The target is a CSD domain-containing protein from Chloroflexota.

Target sequence: MPKGTIRRLMERGFGFIKTEEEKDFFFHRNDLEGVEFASLNEGQEVEFEKGQGQDGRPKAVKVRLTETQADDDSGDNGGDDGG

Starting nanobody, numbered sequentially along the chain: EVQLVESGGGLVQPGGSLRLSCAASGRTSSIKVMAWYRQAPGKGRELVAGISSGGSTDYADSVKGRFTISRDNAKNTLYLQMNSLRPEDTAVYYCAADSEDLFGYLEEYGGLIDYWGQGTLVTVSS

The two are predicted to dock like this:
Amino acid sequence: MPKGTIRRLMERGFGFIKTEEEKDFFFHRNDLEGVEFASLNEGQEVEFEKGQGQDGRPKAVKVRLTETQADDDSGDNGGDDGG
Amino acid sequence: EVQLVESGGGLVQPGGSLRLSCAASGRTSSIKVMAWYRQAPGKGRELVAGISSGGSTDYADSVKGRFTISRDNAKNTLYLQMNSLRPEDTAVYYCAADSEDLFGYLEEYGGLIDYWGQGTLVTVSS
């Protein structure tokens, strides 16, 4: 499963993922799974599938955050009584 | 909104020079990248040159050493100096600008650019 790091997020609802490859992968918010575009931050790790747009250019599809997120739900402790 | 108006196109002999201008108006303070694209008859639109708000430049291989992109921030005007023109440079030249910093992505992702001029024709022919 390809992995990368969000390098750029653009206000118009698209972004670019840095990978080990030389060029970044484009993604559109419509290709996100399990996360809203507005909740993303640059530097977050994602997994994705390699796809192609209708013009034949590569893009990232089925883009989702990896389980190692830095937000308040790190690990599985979200929802505990805060105790 | 941003409006872009190109000028300076025309007919020139091979080996000649032209300077294209693109006047930007409207919310020009939001522009983070500008570029020149061209489209020859029967071909897709291609990047010629781009410039970031910080002054970094990028050029298509086919024009390196012959064309120079520059920008006058005080006048909100983008220029393309074209030297040593060849018949294959014949195209409609389009000014492009975007409020997102797409520098580095202009060649593969120019379709994401929001603001476009209407184009100026350059014909290189004897």

Every structure and binding outcome here is computed, not measured.

## Trial 1: Y109→V

What does Y109→V, in the binder's CDR3 loop, do to the starting design?

Prediction: Predicted affinity falls. Y109 lies against target F16 and F26 and hydrogen-bonds to the backbone of target P58, whereas the valine variant cannot be placed reliably. A short, branched side chain probably cannot cover those rings. The starting design remains the parent sequence, on which the next swap is made.

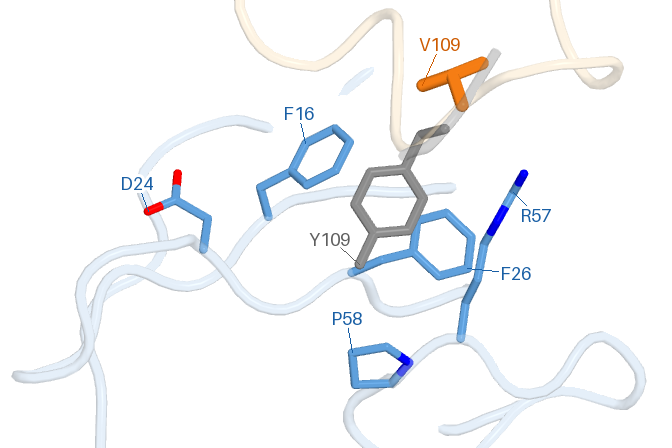
Y109→V laid onto the earlier pose, with the old side chain gray, the new one orange, and target residues including F16, F26 and P58 blue. Each close-up shows one of several predicted models, with close polar atoms joined by dashes; the discussion ignores those that don't recur across predictions.

## Trial 2: D114→E

Does lengthening a binder acid with D114→E matter?

Prediction: The variant is a better predicted binder. D114 only grazes target R12, while E114 forms a salt bridge with it. The extra methylene likely brings the charges within reach. E114 joins the parent sequence.

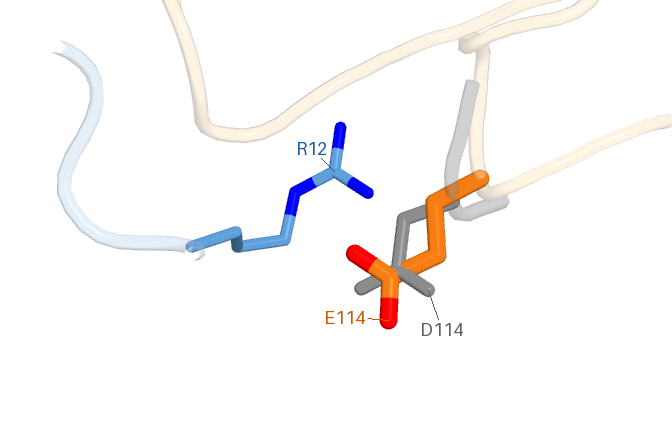
D114→E beside target R12.

## Trial 3: E100→Q and E108→Q

What follows when E100→Q and E108→Q turn two binder acids into amides?

Prediction: The pair is disfavored by the calculation and is dropped. Q100 stays against target M10 and E11 but loses glutamate's contact with R12, including a backbone hydrogen bond. Q108 touches target K23 and R57 without the former salt bridges. Lost charge pairing may outweigh the new packing of binder E114 against target R12, though neither swap can be blamed alone.

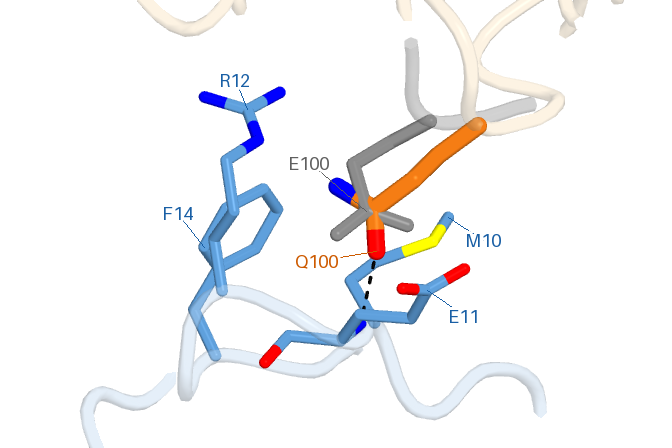
E100→Q with target M10, E11 and R12.

## Trial 4: Y109→F

How does the binder respond when Y109→F removes a hydroxyl?

Prediction: Predicted affinity is about the same, and Y109 stays. In this parent sequence, tyrosine hydrogen-bonds to the backbone of target D24. Phenylalanine gives up that bond, keeps target F16 and F26, and adds contact with R57. The ring seems to matter more than the hydroxyl.

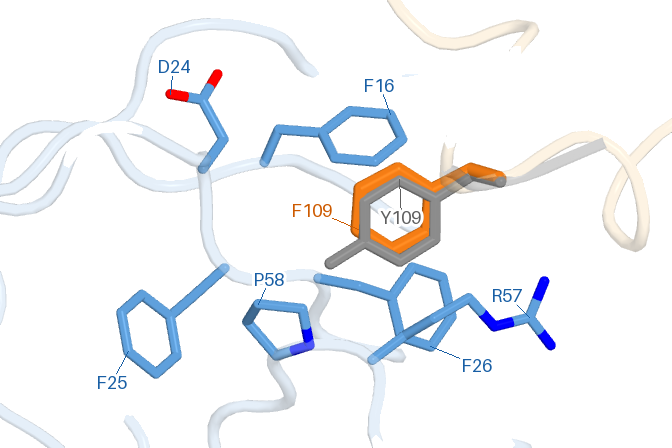
Y109→F among target F16, D24, F26 and R57.

## Trial 5: Y105→R

What is the effect of introducing a positive charge with Y105→R?

Prediction: Predicted affinity falls sharply, so Y105 is retained. The tyrosine rests against target R8, F16 and D24 and hydrogen-bonds to D24. The variant has no dependable modelled placement, but losing the ring and bringing a positive charge near target R8 could both hurt.

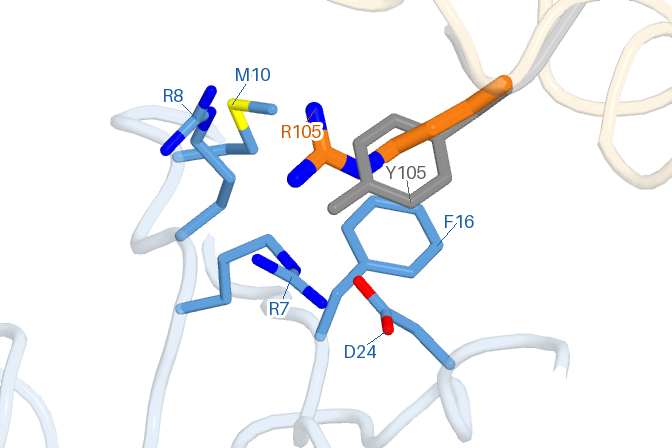
Y105→R laid onto the earlier pose, near target R8, F16 and D24.

## Trial 6: D98→Y

How does trading an acid for a ring, D98→Y, fare?

Prediction: The variant is a far poorer predicted binder and is discarded. D98 forms a salt bridge with target R12, which tyrosine cannot reproduce. The variant's binding geometry is uncertain, so lost charge and added bulk are both possible causes.

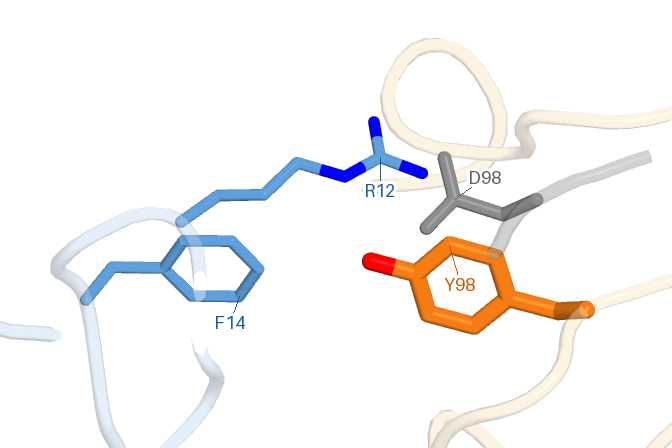
D98→Y near target R12 and F14.

## Trial 7: D101→E

What does the longer side chain of D101→E do?

Prediction: The calculation disfavors it, and D101 stays. Aspartate only brushes target M10. Glutamate comes with a backbone hydrogen bond to target R8, and binder E114 gains packing against target R12. These apparent gains do not explain the result.

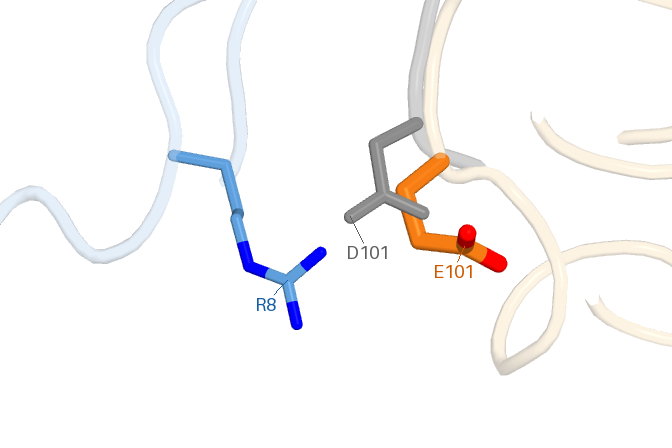
D101→E beside target R8.

## Trial 8: Y109→W

What happens when Y109→W enlarges the aromatic side chain?

Prediction: Predicted affinity rises. Tryptophan keeps target F16 and F26 and also reaches R57 and K59. Tyrosine's hydrogen bond to the target D24 backbone disappears, as does contact between binder L102 and target F16. The broad indole plausibly compensates, since it suits both aromatic rings and long basic side chains. W109 enters the parent sequence.

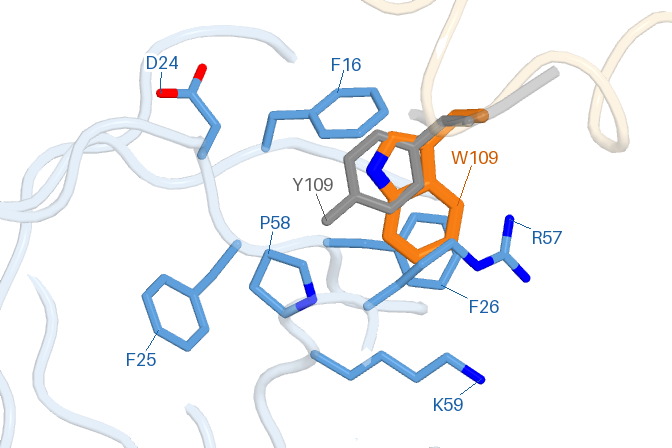
Y109→W among target F16, F26, R57 and K59.

## Trial 9: E100→H

How does the binder fare with E100→H?

Prediction: The swap is strongly disfavored by the calculation and is not kept. E100 contacts target M10 and E11 and hydrogen-bonds to the backbone of E11 and R12. No trustworthy arrangement emerges for the variant. A mostly neutral ring may be a poor substitute for a carboxylate facing backbone NH groups.

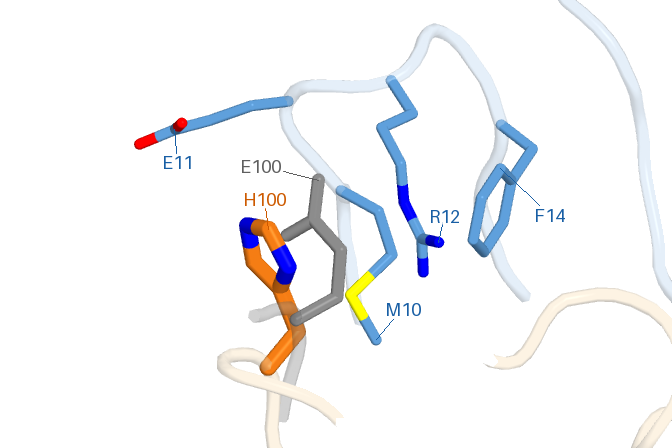
E100→H with target M10, E11 and R12.

## Trial 10: E108→D

Does shortening an acid with E108→D change anything?

Prediction: Predicted affinity holds roughly steady, and the parent sequence keeps E108. Aspartate loses the packing against target K23 but preserves the salt bridge to it, along with the contact and backbone hydrogen bond to target R57. Either length appears to fit.

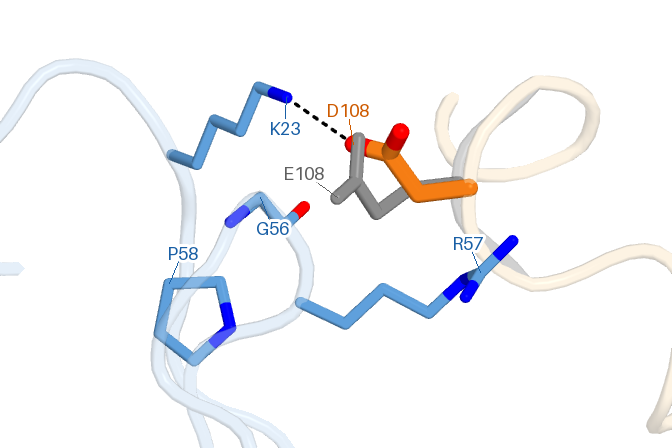
E108→D near target K23 and R57.

## Trial 11: E100→D and G104→D

What comes of making E100→D and G104→D together?

Prediction: The pair is favored by the calculation. D100 keeps glutamate's contacts with target M10, E11 and R12 and adds a salt bridge to R12, despite sitting near the like charge of E11. G104 has no stable partner, whereas D104 forms a salt bridge with target R8. Binder Y105 also gains contact with target M10. Pairing acids with arginines is a likely explanation, though the swaps are not tested separately. Both pass into the parent sequence.

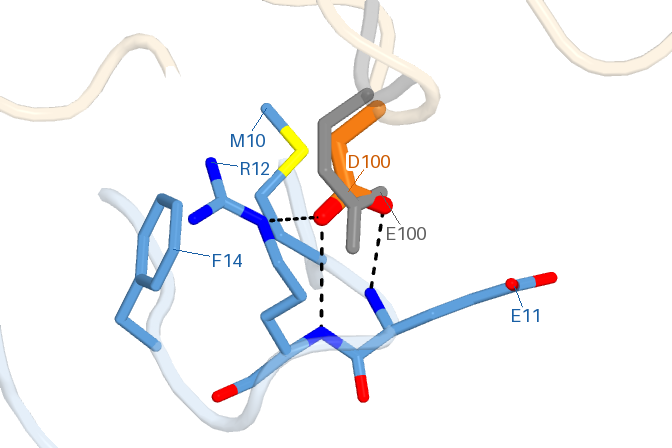
E100→D with target M10, E11 and R12.

## Trial 12: W109→Y

With those acids in place, what does the reversal W109→Y do?

Prediction: It gives a poorer predicted binder, so W109 stays. Tyrosine still meets target F16, F26 and R57 and adds a hydrogen bond to the P58 backbone, but it loses K59. As in trial 8, broad coverage seems more valuable than the hydroxyl.

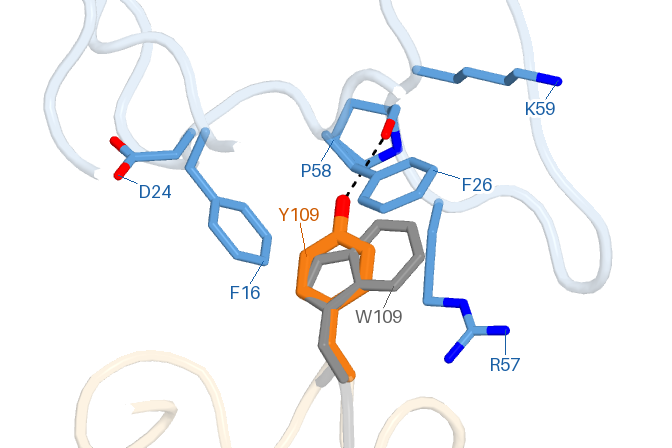
W109→Y among target F16, F26, R57, P58 and K59.

## Trial 13: I113→P

What is the consequence of placing a proline in the loop with I113→P?

Prediction: Predicted affinity falls steeply, and I113 is kept. Both residues make only glancing contact with target R12, but other contacts shift. Binder D101 loses a salt bridge to target R8, binder E108 its backbone hydrogen bond to target R57, and binder W109 its contact with target K59. Binder L112 newly meets target F16. Proline restricts the backbone and lacks an amide hydrogen, so it may reshape the loop.

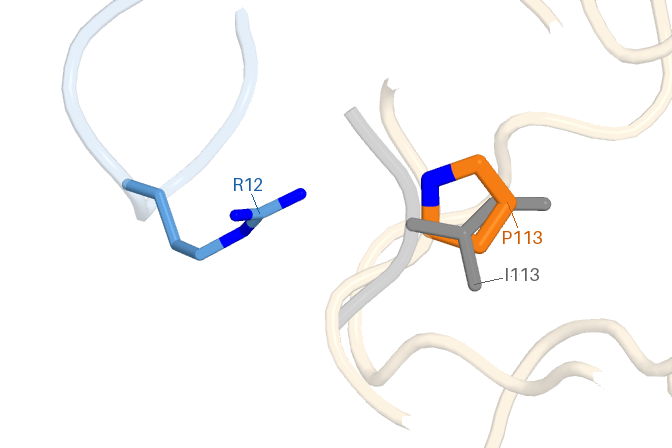
I113→P near target R12.

## Trial 14: Y105→N

How does a small polar residue perform in Y105→N?

Prediction: The calculation strongly disfavors it, leaving the parent sequence unchanged. Asparagine still touches target F16 and hydrogen-bonds to D24, but lacks tyrosine's packing against R8, M10 and D24. Binder D100 and E114 lose packing against target E11 and R12 respectively, while binder L102 regains target F16. The hydrogen bond apparently cannot stand in for the ring.

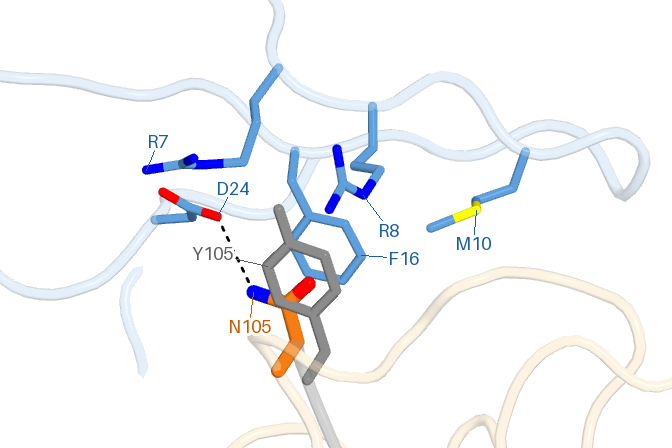
Y105→N among target R8, M10, F16 and D24.

## Trial 15: E108→T

What happens when E108→T removes a negative charge?

Prediction: Predicted affinity is essentially unchanged, and E108 remains. Threonine touches target R57 but loses the backbone hydrogen bond there, as well as the packing and salt bridge with target K23. Those interactions seem to add little overall. This hints that position 100 matters more in trial 3, although the parent sequence and replacement differ.

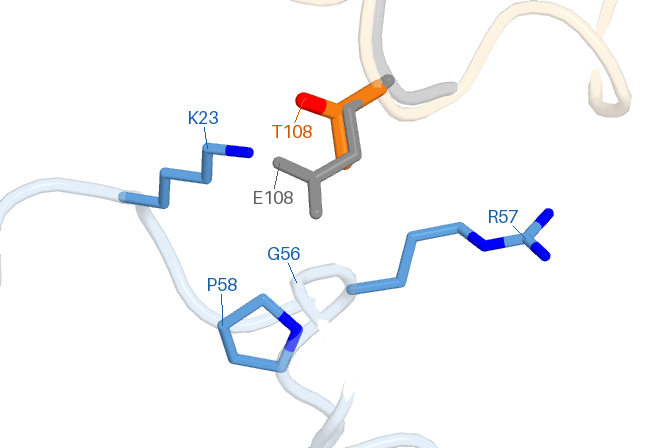
E108→T near target K23 and R57.

## Trial 16: Y105→L

What does an aliphatic side chain do in Y105→L?

Prediction: The variant is a much poorer predicted binder and is set aside. Of tyrosine's target partners, leucine keeps only F16. Binder D100 also loses its hydrogen bond to the target R12 backbone, binder D101 its salt bridge to target R8, and binder W109 its contact with target K59. Hydrophobicity alone appears insufficient here.

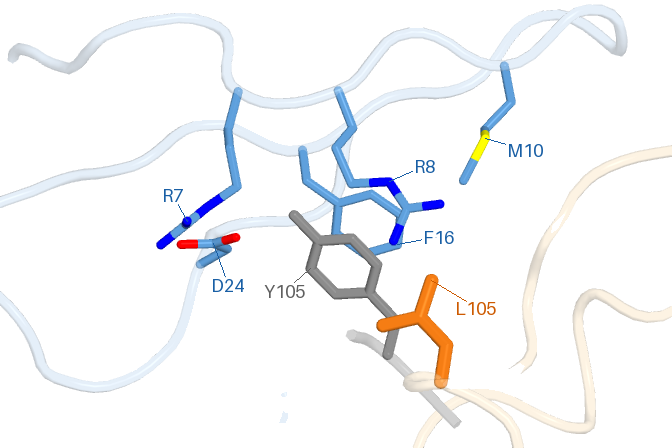
Y105→L among target R8, M10, F16 and D24.

## What the target asks of a binder

The best design overall comes from trial 11 and carries E100→D, G104→D, Y109→W and D114→E. It is a far better predicted binder than the starting nanobody, and its interface is modelled with confidence.

Final sequence: EVQLVESGGGLVQPGGSLRLSCAASGRTSSIKVMAWYRQAPGKGRELVAGISSGGSTDYADSVKGRFTISRDNAKNTLYLQMNSLRPEDTAVYYCAADSDDLFDYLEEWGGLIEYWGQGTLVTVSS

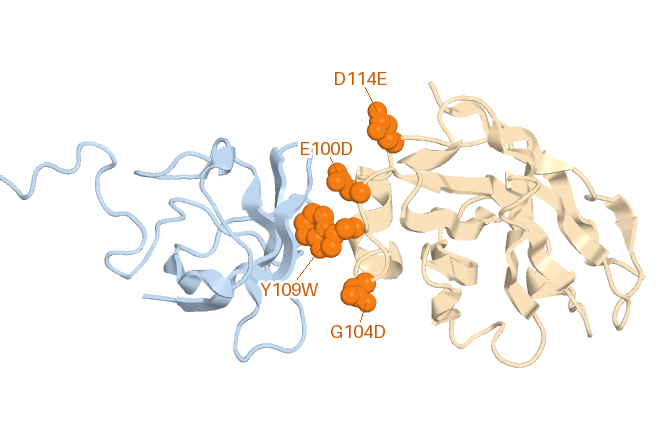
The whole final complex, with the target pale blue, the binder pale orange, and side chains that differ from the start as orange spheres.

The predictions favor a CDR3 that covers the target's exposed nonpolar strand residues and supplies acids to the nearby arginines. Binder position 109 does best with tryptophan, which spans target F16, F26, R57 and K59. At binder position 105, tyrosine offers both a ring and a hydrogen bond to target D24. Binder L102 and L112 add nonpolar contact around target F14, though neither is varied.

The favored acids are binder D98, D100 and E114 around target R12, and binder D101 and D104 at target R8. Preferred length depends on the site: glutamate at 114, aspartate at 101. Binder position 108 is more forgiving and accepts aspartate or threonine.

The predictions argue against removing the binder's rings at 105 and 109, replacing its acids at 98 and 100 with bulky rings, or introducing proline at 113, where a residue with little target contact may still shape the loop.